# Reading a minibinder interface on a DUF3223 protein

A lone aspartate sits among the lysines, arginines and histidines of this site on a DUF3223 domain-containing protein from Hyphomicrobiales, the target of an 81-residue minibinder.

Target sequence: MPVKIGSESFRTKKDAIRHCRAILYRQPLETEIEGEDAEFVHAVFNLRTDKVAELGTRTIVRFLRKLHRHNTPGFFAELSDGTFLDFSFMKAINTLPRASVAGGAVAADTL

Starting binder: QRFNFNEGDEITYSDFQAYLSENQGESAVNVFQDEEEFRRFFPRRLRRRMRRLFRRDPEGFEREMTRQFQRFQERMERRFQ

Folding the sequences together gives this model.
């Protein structure tokens, strides 16, 4: 089943996951995600309505490729208060349903 | 560390995902794309060794896990550079 995230389209969720993994690994860890990659990662983040709600009044300053404390990589949002919020792109992509497009979920698909 | 693996003589993909989620953060479960990749990188002999290590030497388990993640990360960087 085709999947649309931001301005990108994929034949399957698995292809979208692979794209995220490419973004995660094509630059050294502990670096900022920039340009078109940042726009895409932001679109992925917005699929996670629970994470968007967790922001509260804080805003996203940038997205990063960071290591967790036990040395596994992931996407993190650096927030306006100087804290970091990790999020799973697999979880985001796996919640990509017709419901988020058809209005059964929050407006993440209005990207 | 309070995580317990399911009973059995090897770490399963499900156990691995639960472990990462509880001990590092939800984004850490993105290490492998799917169970097939997990099994390729973590063959059964390694999964059994890691299960035994967790039970007998939890600090040794953490060091070995870090080593394996570093090895995997280096492989992925070569693939995607």
């Amino acid at each position: 089943m085709p999947v649309k995230i931001g301005s990108e389209s994929f034949r399957t969720k698995k292809d979208a996951i692979r794209h995220c993994r490419a973004i995660l690994y094509r630059q050294p860890l502990e670096t900022e995600i920039e340009g078109e990659d940042a726009e895409f990662v932001h679109a992925v983040f917005n699929l996670r309505t629970d994470k968007v709600a967790e922001l509260g009044t804080r805003t996203i300053v940038r997205f990063l490729r960071k290591l967790h404390r036990h040395n596994t990589p992931g996407f993190f949002a650096e927030l306006s208060d100087g804290t970091f919020l990790d999020f799973s792109f697999m979880k985001a992509i796996n919640t990509l349903p017709r419901a988020s497009v058809a209005g059964g979920a929050v407006a993440a698909d209005t990207l | 560390q309070r995580f317990n693996f399911n009973e059995g003589d090897e770490i399963t993909y499900s156990d691995f995902q639960a472990y990462l989620s509880e001990n590092q953060g939800e984004s850490a479960v993105n290490v492998f794309q799917d169970e097939e990749e997990f099994r390729r990188f973590f063959p059964r002999r390694l999964r059994r060794r890691m299960r035994r290590l967790f039970r007998r030497d939890p600090e040794g388990f953490e060091r070995e896990m870090t080593r394996q993640f570093q090895r995997f990360q280096e492989r992925m960087e070569r693939r995607f550079q």

All structures and binding effects here are computed predictions, not experimental findings. Each variant is compared with the reference, the best design so far, and its swaps carry forward only if it replaces that reference. Residues belong to the binder unless introduced as the target's.

## A28Y/F32D

Q: A28 rests against target H68, while F32 grazes target R21 and M90. How does A28Y/F32D stack up against the starting design?

A: Far behind it in predicted binding. No reliable bound arrangement emerges, so contacts cannot explain why. Tyrosine may crowd the interface, or losing phenylalanine may unsettle the binder's fold.

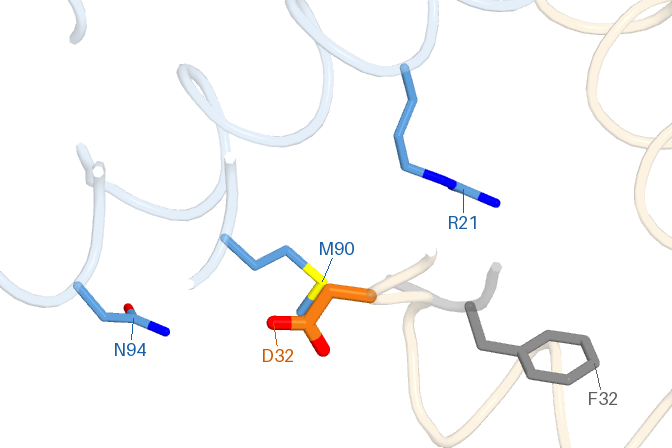
F32D laid onto the earlier pose near target R21, M90 and N94, with the old side chain gray, the new orange and target residues blue. In every panel, a dashed line is a polar contact in that particular model; the text goes by what most predictions agree on, which may be fewer bonds.

## L20E/N30D

Q: L20 has no lasting target contact; N30 hydrogen-bonds to target S88 and the backbone of target M90. Does L20E/N30D improve or worsen binding?

A: It improves predicted binding and becomes the reference. E20 hydrogen-bonds to target H70, and D30 adds a bond to the backbone of target F89. A carboxylate plausibly suits these backbone NH groups, though either swap could be responsible.

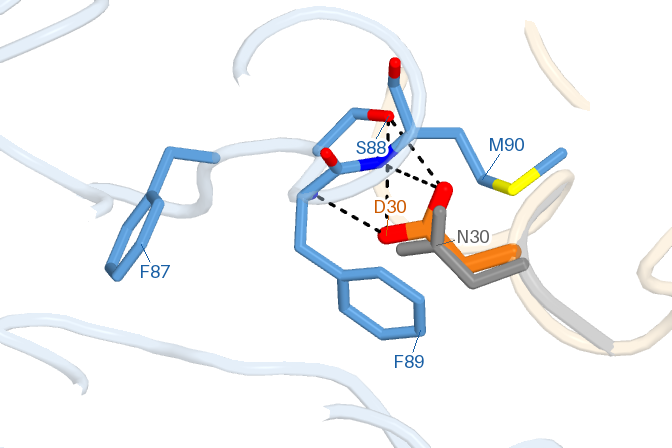
N30D beside target S88, F89 and M90.

## Q17L/V31D/Q33W

Q: Q17 lacks a steady target partner, V31 touches target T72, and Q33 hydrogen-bonds to target R21. Will Q17L/V31D/Q33W let the binder engage more strongly?

A: No, less strongly, by prediction. D31 bonds to target S88, F89 and M90, while D30 loses its bond to that serine and W33 only brushes target R21. The neighboring aspartates may compete for one spot.

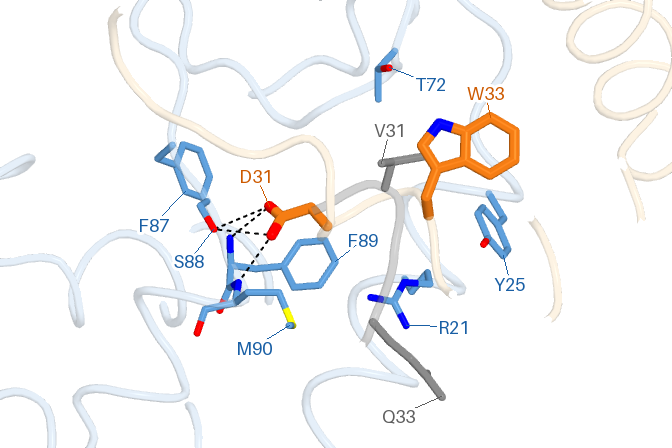
V31D and Q33W with target R21, T72, S88, F89 and M90.

## Q17S/D30V

Q: Q17 makes no stable contact, whereas D30 bonds to target S88, F89 and M90. How does Q17S/D30V compare with the reference?

A: It is predicted to fall behind. S17 finds no partner either, and V30 merely touches target K91. Valine's side chain cannot hydrogen-bond, which probably accounts for the loss.

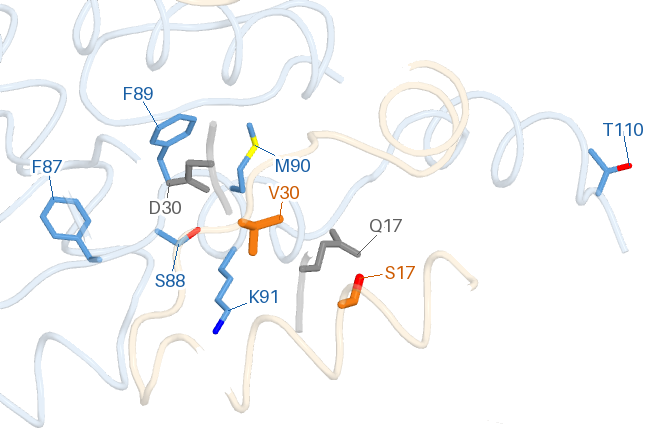
D30V and Q17S with target S88, F89, M90 and K91.

## Q33R/F69I

Q: Q33 bonds to target R21, and F69 lies against target H70 and T72. Does Q33R/F69I help or hurt binding?

A: Neither; the prediction looks neutral, and the reference stays. R33 brings positive charge near target R21, while I69 keeps only target T72. New packing elsewhere, including M76 against target R21, may compensate.

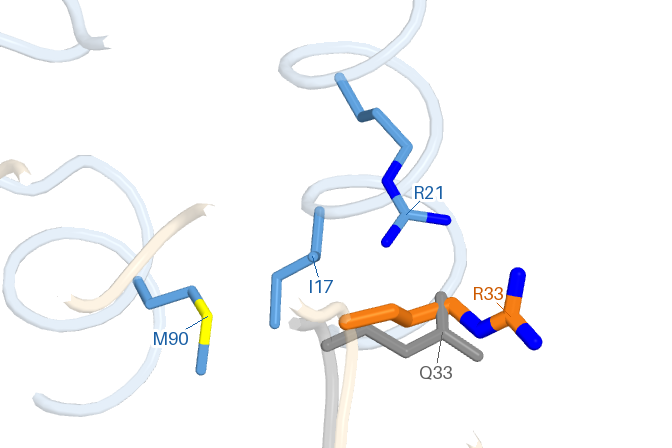
Q33R near target I17, R21 and M90.

## A28R/Q73F

Q: A28 touches target H68, and Q73 meets target Y25 and P73. Will A28R/Q73F tighten the binder's hold?

A: No, the modelled hold is weaker. R28 shifts to target T72, which F73 also reaches, while V31 loses that contact and E20 its bond to target H70. The larger side chains may displace their neighbors.

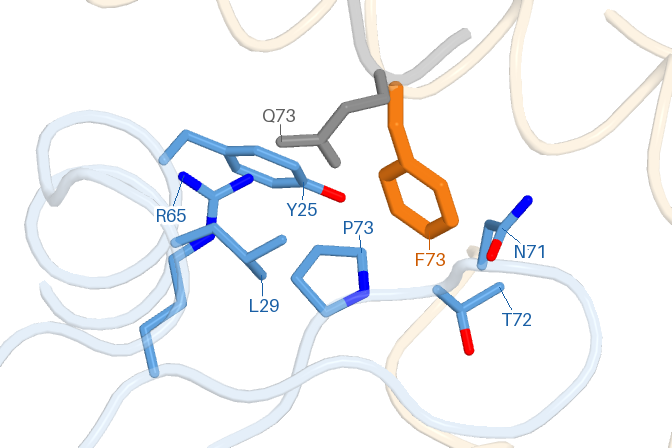
Q73F among target Y25, T72 and P73.

## E20L/Q24S

Q: E20 bonds to target H70, and Q24 packs and hydrogen-bonds along target H68, R69 and H70. Where does E20L/Q24S stand against the reference?

A: Ahead of it in predicted binding, so both swaps are kept. The restored L20 skims target H70, and S24 retains bonds to target H68 and H70. The contacts shrink and do not explain the gain; perhaps serine fits here with less strain.

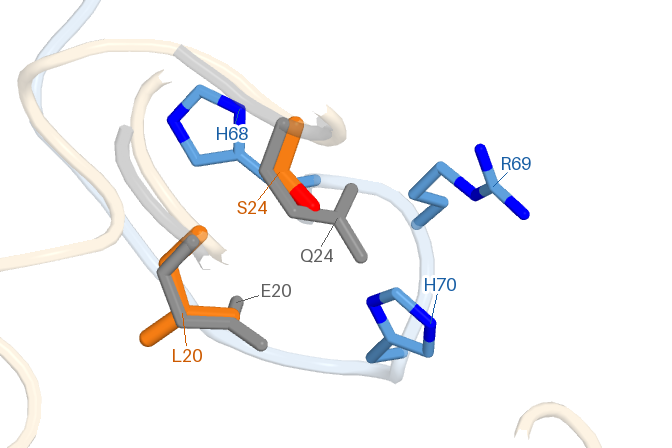
Q24S and E20L beside target H68, R69 and H70.

## S24F/D30N

Q: S24 bonds to target H68 and H70, and D30 to target S88, F89 and M90. Does S24F/D30N improve or worsen binding?

A: It worsens predicted binding sharply. F24 leans on target R69 and H70 without serine's side-chain bond, and N30 loses the bond to the backbone of target F89. Both added bulk and the missing carboxylate could contribute.

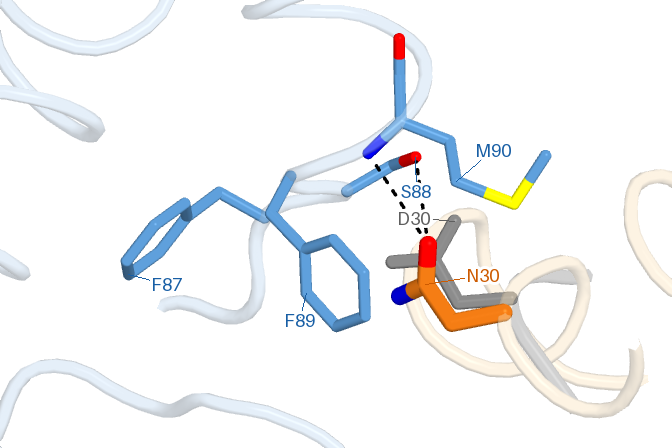
D30N against target S88, F89 and M90.

## F72Y/Q73R

Q: F72 scarcely reaches target R21 and Y25, and Q73 now touches target L29. Will F72Y/Q73R make the binder engage more strongly?

A: No, about as strongly in the model, so neither swap is kept. Y72 hydrogen-bonds to target R21, and R73 contacts target L29 and L67. Q33 loses its own bond to target R21, so the exchange may cancel out.

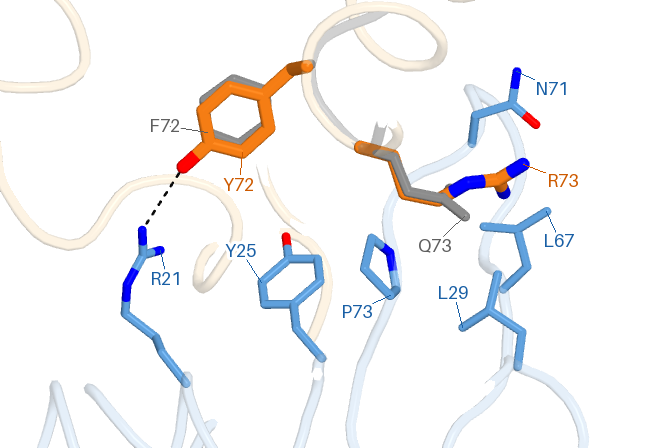
Q73R and F72Y with target R21, Y25, L29 and L67.

## S27K/V29S/F72I

Q: S27 hydrogen-bonds to target H68 and D86, the site's lone aspartate. V29 brushes target S88, and F72 grazes target R21 and Y25. How does S27K/V29S/F72I measure up?

A: Far behind the reference, by prediction, with no dependable placement on the target. Lysine might be repelled by the basic surroundings, but the swaps cannot be separated.

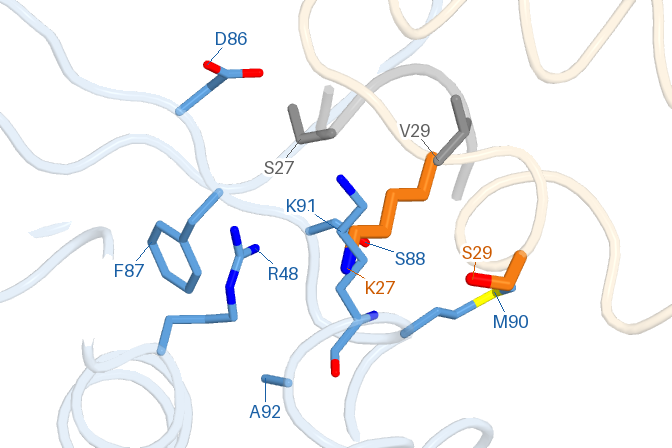
S27K and V29S laid onto the earlier pose near target R48, D86, S88 and K91.

## E26N/F72R

Q: E26 forms salt bridges with target R48, K51 and K91, while F72 hardly touches the target. Is E26N/F72R better or worse for binding?

A: Worse, the model predicts. N26 keeps only a backbone bond to target D86. R72 bonds to target Y25 but sits near positively charged target R21. Losing the salt bridges is a likely cost, possibly compounded by repulsion.

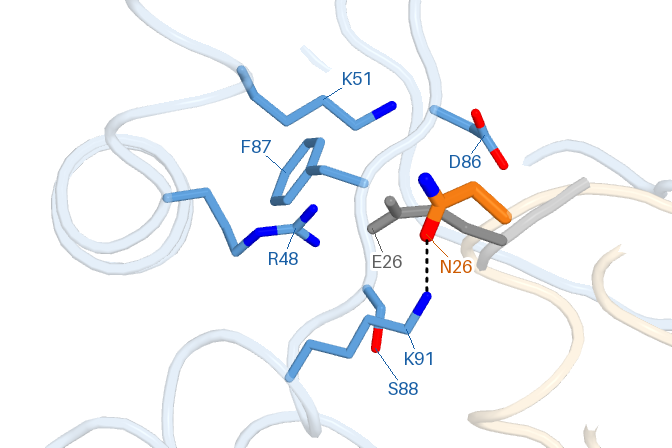
E26N facing target R48, K51, D86 and K91.

## S24V/D30E

Q: S24 bonds to target H68 and H70, while D30 holds target S88, F89 and M90. Will S24V/D30E strengthen binding?

A: No, predicted binding is much weaker. V24 touches target H68 and R69 but makes no hydrogen bonds, while E30 preserves aspartate's contacts. That points toward valine, although the longer glutamate could also shift the binder.

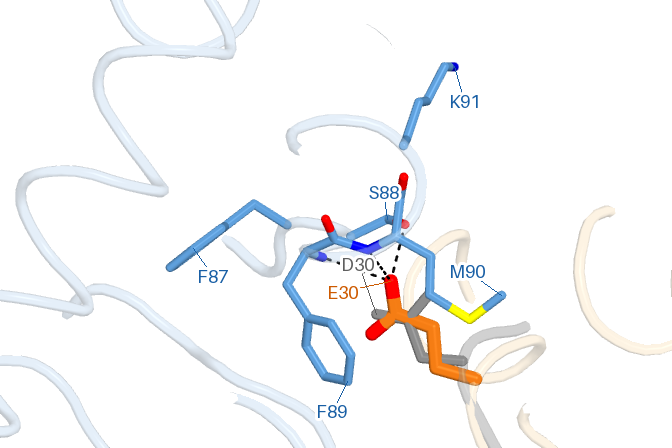
D30E beside target S88, F89 and M90.

## S14D/R39A/F69L

Q: S14 and R39 have no persistent target contacts, and F69 rests on target H70 and T72. How does S14D/R39A/F69L stack up?

A: Ahead in predicted binding, making it the new reference. L69 keeps the same partners, D14 and A39 gain none, and D34 regains a salt bridge with target K14. Leucine may fit better, or a more negative binder may suit this basic site.

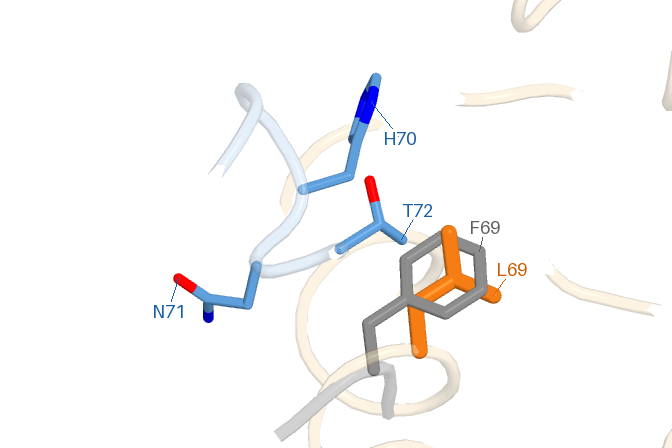
F69L against target H70, N71 and T72.

## Q33H/M65H/F80L

Q: Q33 bonds to target R21, M65 touches target H70, and F80 covers target A22 and Y25. Does Q33H/M65H/F80L improve or worsen binding?

A: It greatly worsens predicted binding, and the binder can no longer be placed with confidence. Disturbing separate patches together may remove too much support, though no contacts are available to confirm this.

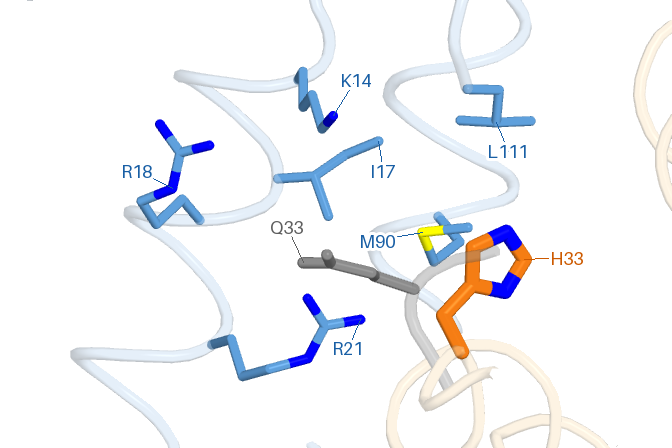
Q33H near target K14, I17, R18 and R21.

## N23E/S27Y

Q: The backbone of N23 bonds to target R69, and S27 bonds to target H68 and D86. Will N23E/S27Y give a stronger grip?

A: No, the computed grip is about the same, and the reference stands. Y27 leaves target D86 for target T72, and both new residues touch target H68 and bond to the backbone of target R69. These contacts may offset those lost.

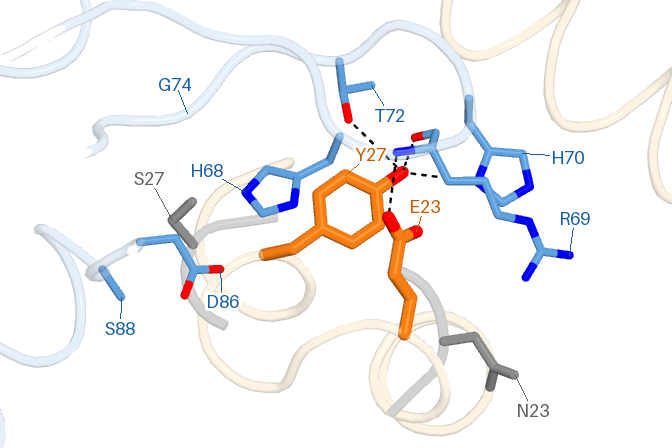
S27Y and N23E with target H68, R69, T72 and D86.

## S24Q/D30N/L69Y

Q: S24 now bonds to the backbone of target R69, D30 holds target S88, F89 and M90, and L69 touches target H70 and T72. How does S24Q/D30N/L69Y compare?

A: It is predicted to trail far behind. Q24 moves to target H68 and H70, N30 again loses the bond to target F89, and Y69 keeps only target T72. The repeated setback with D30N suggests aspartate matters, without isolating it.

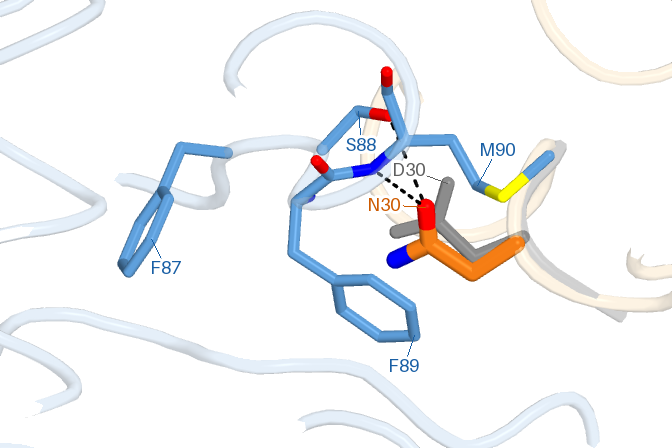
D30N with target F87, S88, F89 and M90.

## E26Q/L69N

Q: E26 pairs with target R48, K51 and K91, and L69 sits against target H70 and T72. Does E26Q/L69N help or hurt?

A: It hurts predicted binding. Q26 retains only the backbone bond to target D86, while N69 bonds to the backbone of target H70. Glutamine nearly matches glutamate in size, so lost charge is a plausible cause, alongside the change at 69.

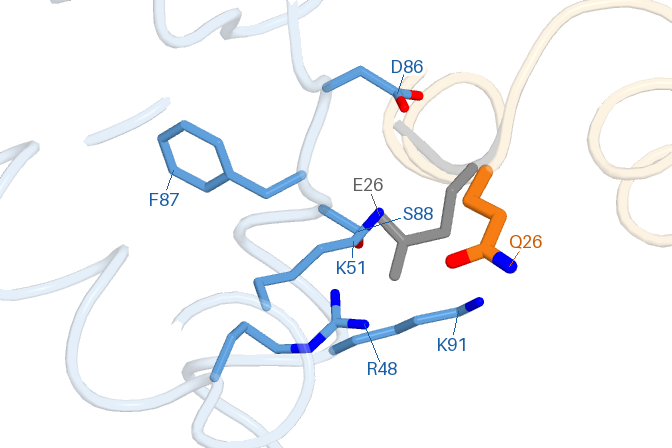
E26Q among target R48, K51, D86 and K91.

## L69S/E77D

Q: L69 contacts target H70 and T72, and E77 lies against target Y25. Will L69S/E77D let the binder engage more strongly?

A: No, it is expected to engage less strongly. S69 bonds to the backbone of target H70 but loses target T72, and D77 trades target Y25 for a salt bridge with target R65. The new polar contacts may not repay the lost packing.

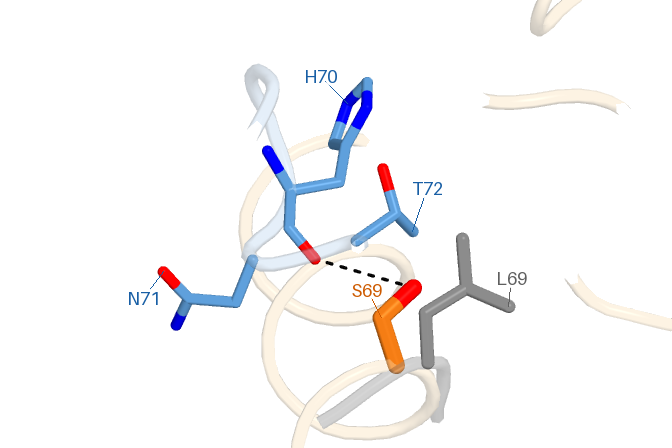
L69S beside target H70, N71 and T72.

## What this target wants

The best design carries S14D/Q24S/N30D/R39A/F69L. It is predicted to bind far better than the start, with a confidently modelled interface.

Final binder: QRFNFNEGDEITYDDFQAYLSENSGESAVDVFQDEEEFARFFPRRLRRRMRRLFRRDPEGFEREMTRQLQRFQERMERRFQ

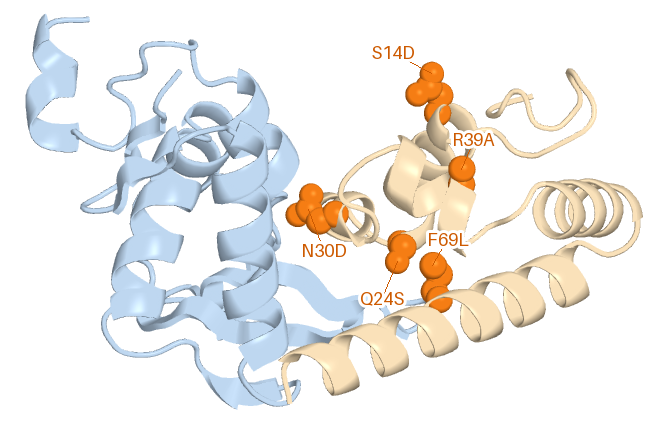
The final complex, with the target pale blue, the binder pale orange and side chains that differ from the start as orange spheres.

The predictions favor acidic anchors on the binder's second helix: glutamate at 26 to reach target R48, K51 and K91, and aspartate at 30 to meet target S88 and the backbone of target F89 and M90. Beside target H68, they favor small residues, serine at 24 and alanine at 28. S27 bonds to target D86, although tyrosine is tolerated there alongside N23E.

On the binder's fifth helix, the predictions favor nonpolar packing, with leucine at 69 against target H70 and T72, and M76 and F80 against target Y25.

They disfavor variants that neutralize either anchor, enlarge 24 or 28, add an aspartate at 31, or put a small polar residue at 69. Because every variant combines swaps, each of these preferences remains an inference.